# Reading a nanobody's interface with a PTS EIIB domain

The target is the EIIB type-1 domain of the PTS system N-acetylmuramic acid-specific EIIBC component from Shigella dysenteriae serotype 1: MAKEISSELLNTILTRVGGPGNIASCGNCMTRLRLGVHDSSLVDPNIKTLEGVKGVILTSDQVQVVFGPGKAHRATKAMSELLGEAPVQ

The starting binder is a 119-residue nanobody: QLQLVESGGGLVQPGGSLRLSCEASGSSSSIRTHAWYRQAPGKQRELVAWIIGSGFTNYADSVKGRFTISRDNAKNTVYLQMNSLRPEDTAIYYCAANTLVYSGRKLHWGKGTPVTVSS

In silico complex, binder last:
């Protein structure tokens, strides 16, 4: 059974990026969840010490969470569902 | 257009309680998430609490166990119940909502309601 991305981790990411409302876009590359943010000043600097991931990279308008291959896609799907991008049944 | 109006702020003693309200009007059907932020004089605006469409909530560490966010969909209103208030909770409290429309996601702000916690 493959391990799923925990809801606690996703909720922590959402809080530390400045809340789900601060997310302008949600996507991924092979290894990273990529979150565009509306206002970078709302991002909690403690997101850089996020546990349970391989790292966090901050740019001027993105928070990128390194999950590694395979998990980044699943994290993106789970995050999009939380943000109200309704999945197809 | 979407408008967010906060109310319920005021002066309260340490240990006291307040309930803030945020009423959404206008194009409210596109709202996907609600949140409360606060900003003390001279400081950056910070997240306090959020609630998403499924009803899941979370809080900043500094307010966990003392504050509760909730939503009344029939009234298009989000609440922040603030208990065990401390002087460091003194700030202007802002309601925010994220909308998802054809042209993308937008973050909308209320005007703010001031809260002062002082003897």
């Amino acid at each position: 059974m493959a391990k799923e991305i925990s809801s606690e981790l996703l909720n922590t990411i959402l809080t530390r990026v400045g809340g789900p409302g601060n997310i302008a876009s949600c996507g991924n590359c092979m290894t990273r969840l990529r979150l565009g943010v509306h206002d970078s000043s709302l991002v909690d600097p403690n997101i850089k010490t996020l546990e349970g991931v391989k790292g966090v990279i901050l740019t001027s308008d993105q928070v990128q969470v390194v999950f590694g291959p395979g998990k980044a896609h699943r994290a993106t799907k789970a995050m999009s569902e939380l943000l109200g991008e309704a999945p197809v049944q | 257009q979407l408008q967010l109006v906060e109310s319920g702020g005021g002066l309260v003693q340490p240990g006291g309680s307040l309930r803030l309200s945020c009423e959404a009007s206008g194009s409210s059907s596109s709202i996907r998430t609600h949140a409360w932020y606060r900003q003390a004089p001279g400081k950056q605006r910070e997240l306090v609490a959020w609630i998403i469409g499924s009803g899941f909530t979370n809080y900043a560490d500094s307010v966990k166990g003392r504050f509760t966010i909730s939503r009344d969909n029939a009234k298009n209103t989000v609440y922040l119940q603030m208990n065990s208030l401390r002087p460091e909770d003194t700030a202007i409290y802002y309601c925010a909502a994220n909308t998802l429309v054809y042209s993308g996601r937008k973050l909308h702000w209320g005007k703010g309601t001031p809260v002062t916690v002082s003897s």

The site includes the target's stretch from Asn11 to Ala24, its His38 and Leu42, and a helix end and loop from Leu82 to Pro87. The nanobody covers it with framework residues and all three CDR loops. Numbering is sequential along each chain and follows no antibody scheme. Below, residues are the binder's unless marked as the target's.

All structures, and all verdicts on whether a swap helps or hurts binding, are computed rather than measured. Each candidate is built on the incumbent, the best design so far.

## The CDR loops over the target's helices

With F56L, the binder is expected to bind more tightly, and this candidate becomes the incumbent. In CDR2, Phe56 rests against target Leu82, whereas Leu56 only grazes target Asn11 and Leu82. A smaller hydrophobic side chain may fit more easily here, though lighter contact alone does not explain the gain.

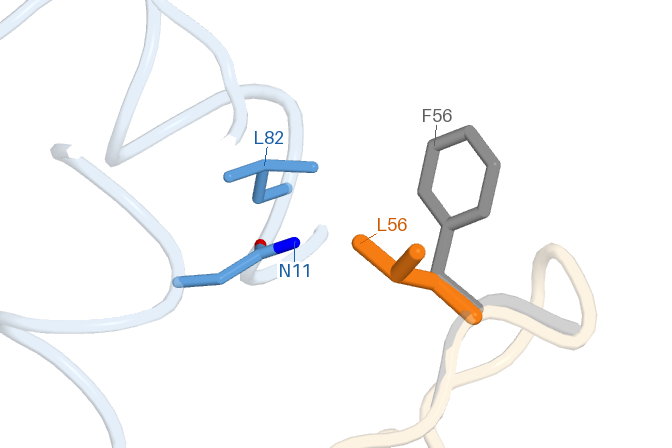
F56L beside target Asn11 and Leu82, with the old side chain gray, the new one orange and target residues blue. Dashes in these pictures mark polar contacts in a single prediction; only those that persist from model to model count as bonds in the text.

As a result of R32T and N98H, much predicted affinity is lost, and the incumbent stays. In CDR1, Arg32 skims target Leu83 and Gly84, while Thr32 hydrogen-bonds to the backbone of target Leu83 and lies against target Gly84 to Ala86. In CDR3, His98 still touches target Gly21 but loses Asn98's hydrogen bond to its backbone. Arg105 also lets go of target Leu83, and Trp109 of target Leu42. These losses may outweigh the gains, but neither swap can be blamed alone.

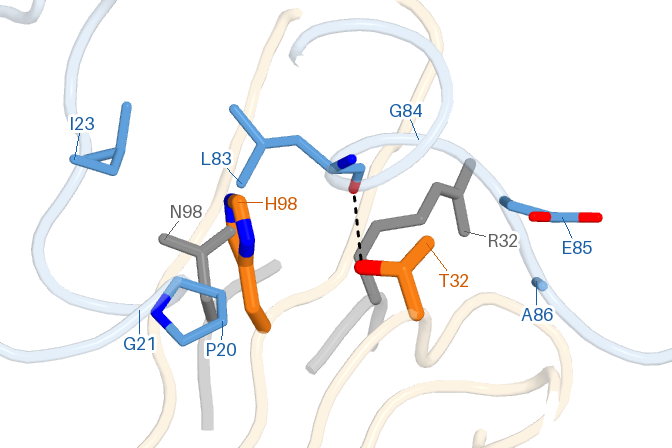
R32T and N98H with target Pro20, Gly21, Ile23 and Leu83 to Ala86.

Carrying T33S and K106T, the binder forms a stronger predicted interaction than the incumbent, and both swaps are kept. Ser33 sits against target Pro20 as threonine does, and position 106 in CDR3 brushes target His38 either way. Arg32 gains a hydrogen bond to the backbone of target Gly84, while Asn98 loses its bond to target Gly21. This exchange does not clearly explain the improvement or credit either swap.

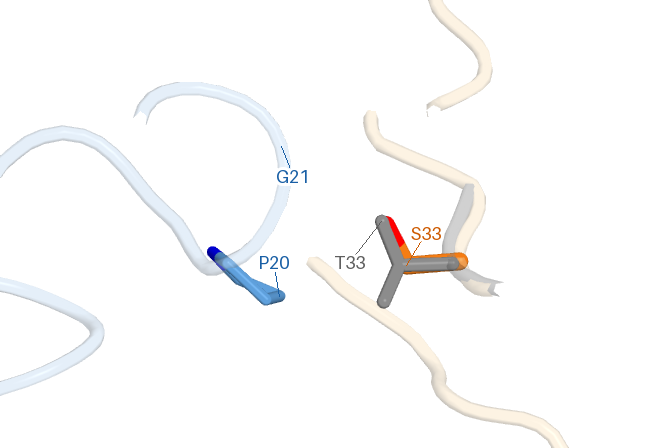
T33S next to target Pro20 and Gly21.

Once the N58I variant is considered, binding is expected to fall far below the incumbent's, so Asn58 stays. Its amide in CDR2 hydrogen-bonds to target Thr15. Isoleucine's side chain cannot do that and leans on target Asn11 instead. Ile52 comes away from target Pro20 and Leu82 as new contacts form at target Glu85 and Val88, suggesting that the binder shifts off a useful hydrophobic patch.

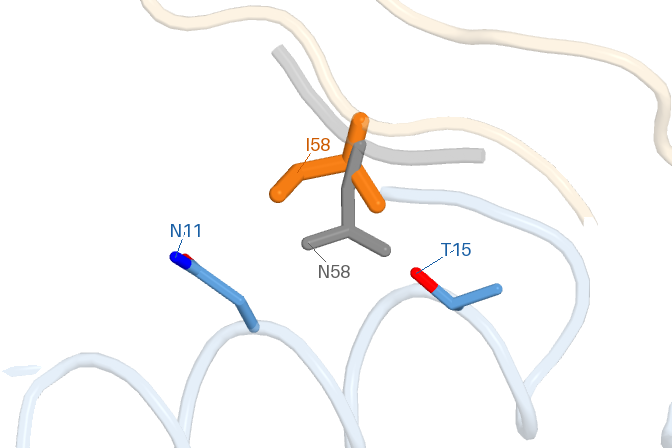
N58I with target Asn11 and Thr15.

## CDR3 and its neighbors in the interface

The variant with W50I and R105V probably binds far less strongly and is set aside. In the incumbent, Trp50 of CDR2 spreads over target Asn11, Leu14 and Pro20 and hydrogen-bonds to target Thr15. Arg105 of CDR3 lies on target Ala24, bonds to the backbone of target Leu83 and forms a salt bridge with target Glu85. Short, branched replacements plausibly cannot span these surfaces, but the candidate cannot be placed reliably, so its contacts are unknown.

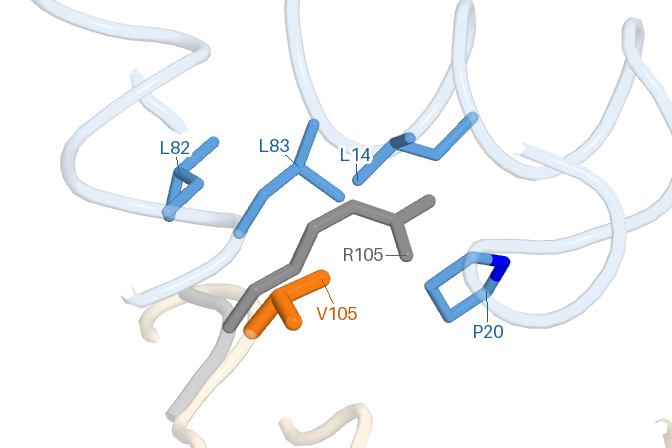
R105V, with the old binder laid onto the new pose, near target Leu14, Pro20, Leu82 and Leu83.

Once R105W is introduced, the modelled interaction weakens, and arginine is retained. Tryptophan covers target Ala24 and Leu83 but makes neither the hydrogen bond nor the salt bridge. Farther away, Ile52 loses target Leu82 and Asn58 loses its bond to target Thr15. The bulky indole may therefore disturb how CDR2 is seated.

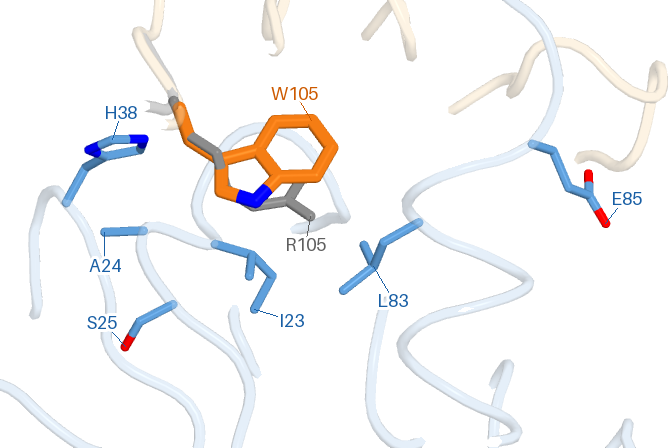
R105W among target Ala24, His38, Leu83 and Glu85.

With N98G, the binder is expected to bind slightly more tightly, giving a new incumbent. Asn98 by now touches target Gly21 without a hydrogen bond, and glycine hardly reaches it. Removing an amide that has no bonding partner on the target may save a little of the cost of shedding water.

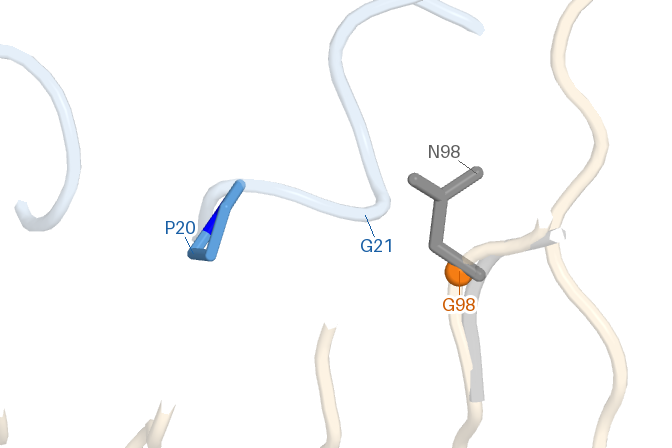
N98G beside target Pro20 and Gly21.

As a result of Y102D, predicted affinity is essentially neither gained nor lost, and the swap is dropped. Neither residue at this CDR3 position holds steady contact with the target, which may be why the added charge matters little. A new hydrogen bond from Asn73 to the backbone of target Gln89 brings no evident benefit.

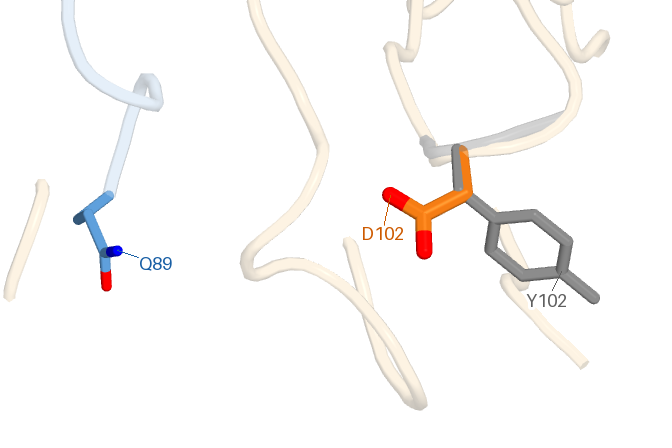
Y102D with target Gln89.

Carrying R105F, the binder forms a predicted interaction that roughly matches the incumbent's, so Arg105 remains. Both side chains rest on target Ala24 and Leu83, and both residues bond through their backbone to target His38. Arginine's bond to target Leu83 disappears, while other binder residues gain contacts along target Glu85 to Val88. Positive charge thus seems dispensable in this incumbent, and a phenyl ring may fit more easily than an indole.

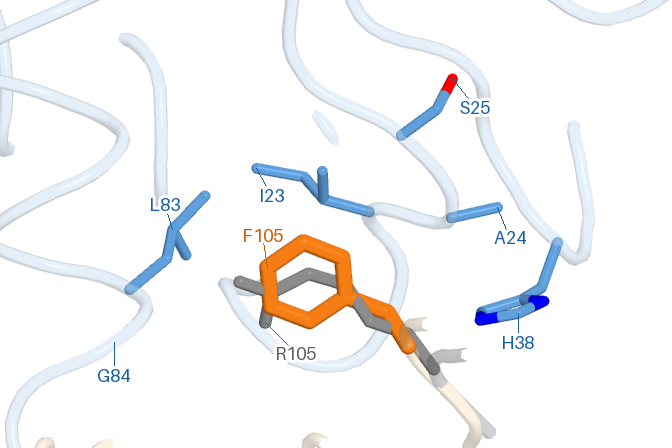
R105F among target Ala24, His38 and Leu83.

## The patch around target Pro20 and its rim

Once the variant with S28T and I52L is considered, binding is expected to stay about level, and neither swap is kept. Leu52 in CDR2 covers target Pro20 and Leu82 just as isoleucine does, consistent with their similar size and hydrophobicity. In CDR1, Ser28 has no stable contact and Thr28 only brushes target Val88. Added contacts elsewhere, with target Asn11, Val88 and Gln89, yield no clear advantage.

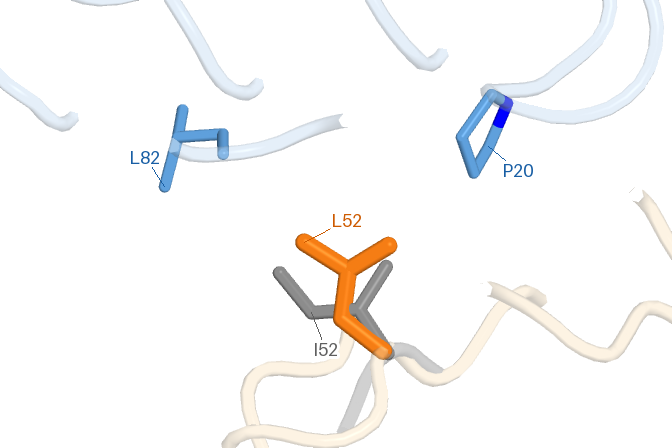
I52L against target Pro20 and Leu82.

The variant with I52L and L100K probably binds about as strongly as the incumbent, which stands. Leu52 again preserves the hydrophobic contacts. Position 100 in CDR3 merely skims target Gly84 with either residue, so lysine's charge can presumably stay in water. Arg105 loses its bond to target Leu83, while contacts are added at target Gly18, Val88 and Gln89.

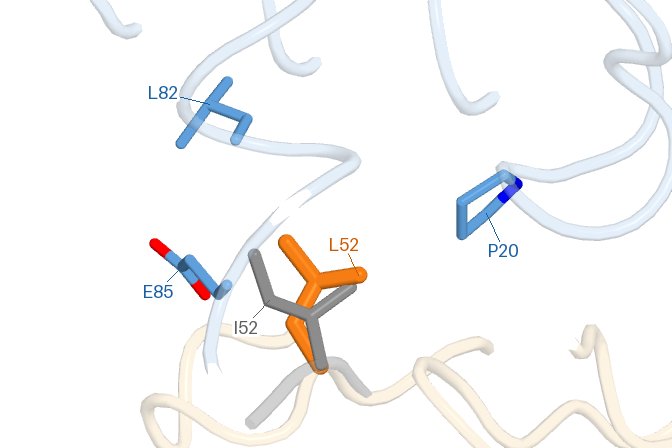
I52L with target Pro20, Leu82 and Glu85.

Once Y102R is introduced, the computed interaction persists largely unaltered, and Tyr102 stays. Arginine, like tyrosine, finds no lasting partner on the target. Tolerance of both charges suggests that this position contributes little to the interface.

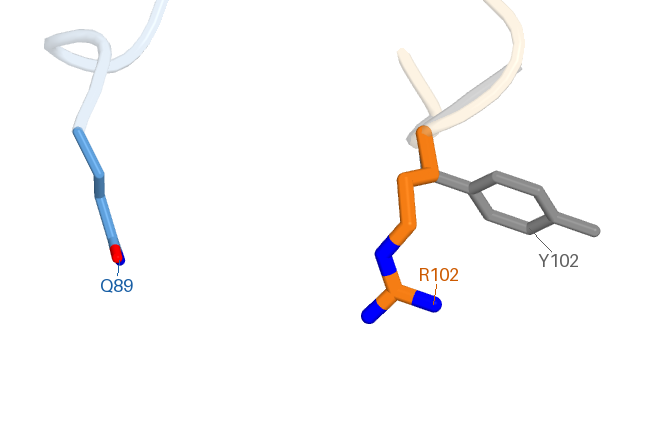
Y102R with target Gln89.

With W50S and G98Q, the binder is expected to bind about as tightly, leaving the incumbent in place. Ser50 keeps target Pro20 but gives up tryptophan's contacts with target Asn11, Leu14 and Thr15, and Arg105 loses its backbone bond to target His38. Gln98, however, reaches beyond glycine to lie on target Gly21 and hydrogen-bond to the backbones of target Gly21 and Ile23. A well-paired amide may offset the lost ring, though neither swap is tested alone.

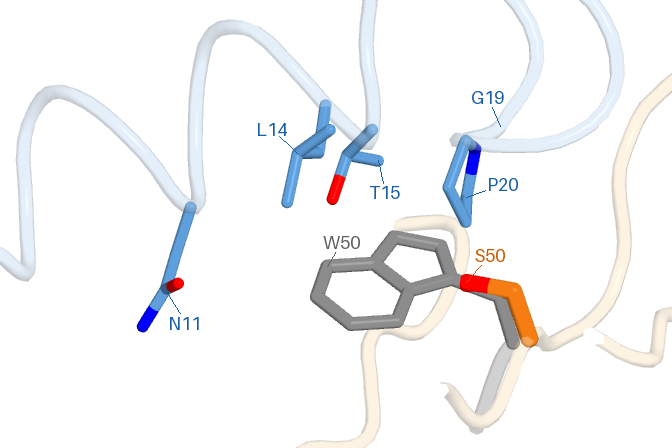
W50S with target Asn11, Leu14, Thr15, Gly19 and Pro20.

As a result of S33Q, predicted affinity hardly moves, and serine is retained. Glutamine keeps the contact with target Pro20 and adds a hydrogen bond to the backbone of target Leu83. Immobilizing and desolvating a longer side chain may cost about what that bond returns.

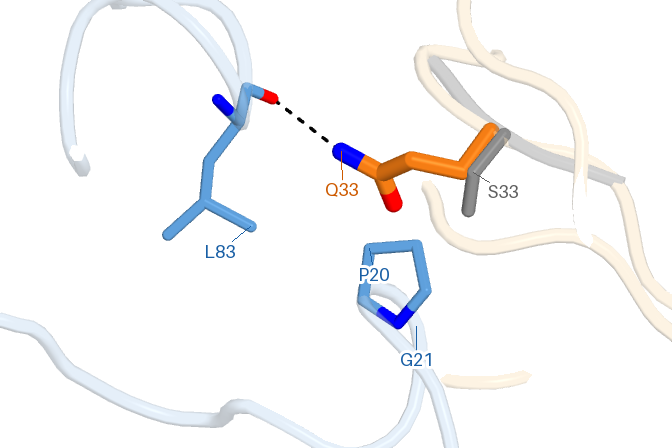
S33Q near target Pro20, Gly21 and Leu83.

Carrying L100W and R105I, the binder forms a weaker predicted interaction than the incumbent, and both swaps are dropped. Trp100 presses on target Leu83 and Gly84, where leucine only grazes the latter. Ile105 keeps the backbone bond to target His38 but leaves target Ala24 and Leu83 for target Gly21. That loss may outweigh new contacts elsewhere at target Thr15, Glu85 and Val88, although Trp100 could share the blame.

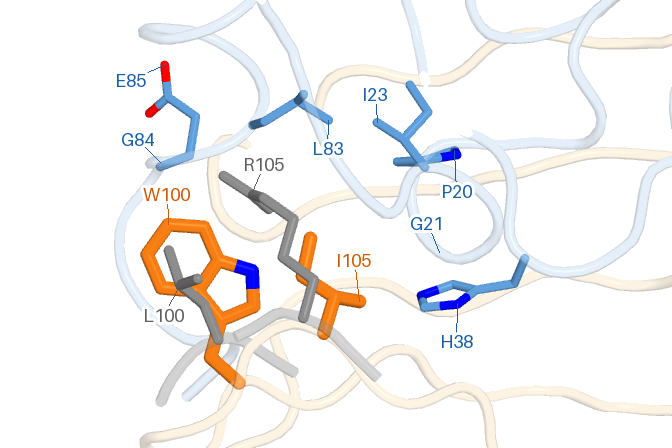
L100W and R105I with target Gly21, His38, Leu83 and Gly84.

Once S28T is considered alone, binding is expected to stay roughly level, and the incumbent holds. Neither serine nor threonine engages the target steadily. Arg105 gains a salt bridge with target Glu85 without clear benefit, again suggesting that this charge pair counts for little.

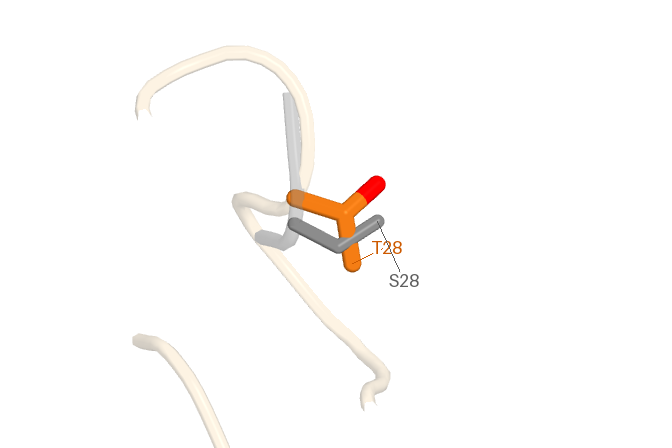
S28T, with no target residue close enough to be drawn.

## The whole interface

The best design carries T33S, F56L, N98G and K106T, and is predicted to bind far better than the start, with a confidently modelled interface.

Its sequence is: QLQLVESGGGLVQPGGSLRLSCEASGSSSSIRSHAWYRQAPGKQRELVAWIIGSGLTNYADSVKGRFTISRDNAKNTVYLQMNSLRPEDTAIYYCAAGTLVYSGRTLHWGKGTPVTVSS

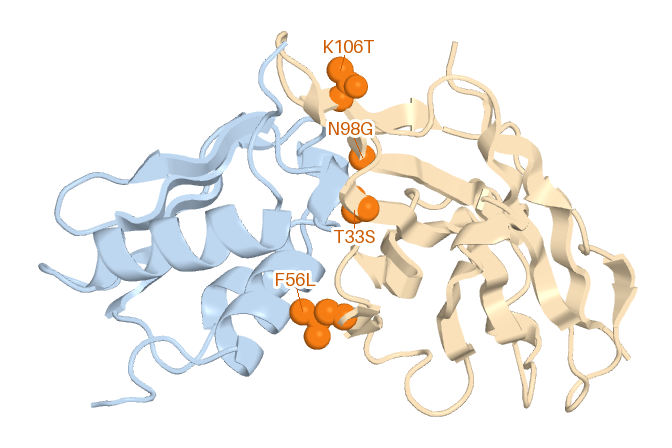
The final complex, with the target pale blue, the binder pale orange and side chains that differ from the start as orange spheres.

## What this target wants from a binder

The predictions favor hydrophobic cover over target Pro20 and Leu82, from isoleucine or leucine at binder position 52. Nearby, they prefer leucine to phenylalanine at 56 and, strongly, asparagine to isoleucine at 58. Trp50 spans the target's Asn11 to Pro20 surface, and serine is seen to be tolerated there only alongside Gln98.

At 105, they favor arginine or phenylalanine lying across target Ala24 and Leu83. Serine or glutamine suits 33, and glycine slightly outdoes asparagine at 98. Framework Tyr37, Arg45, Leu47 and Trp109 together meet target Thr15, Gly18, Gly19 and Leu42, and Leu107 covers target Gly21, but alternatives at these positions are untested.

The swaps to avoid, on these predictions, are N58I and R105W, along with the pairs R32T with N98H, W50I with R105V, and L100W with R105I. The swaps tried at 28 and 102 offer little, as do extra contacts with the target's C-terminal tail.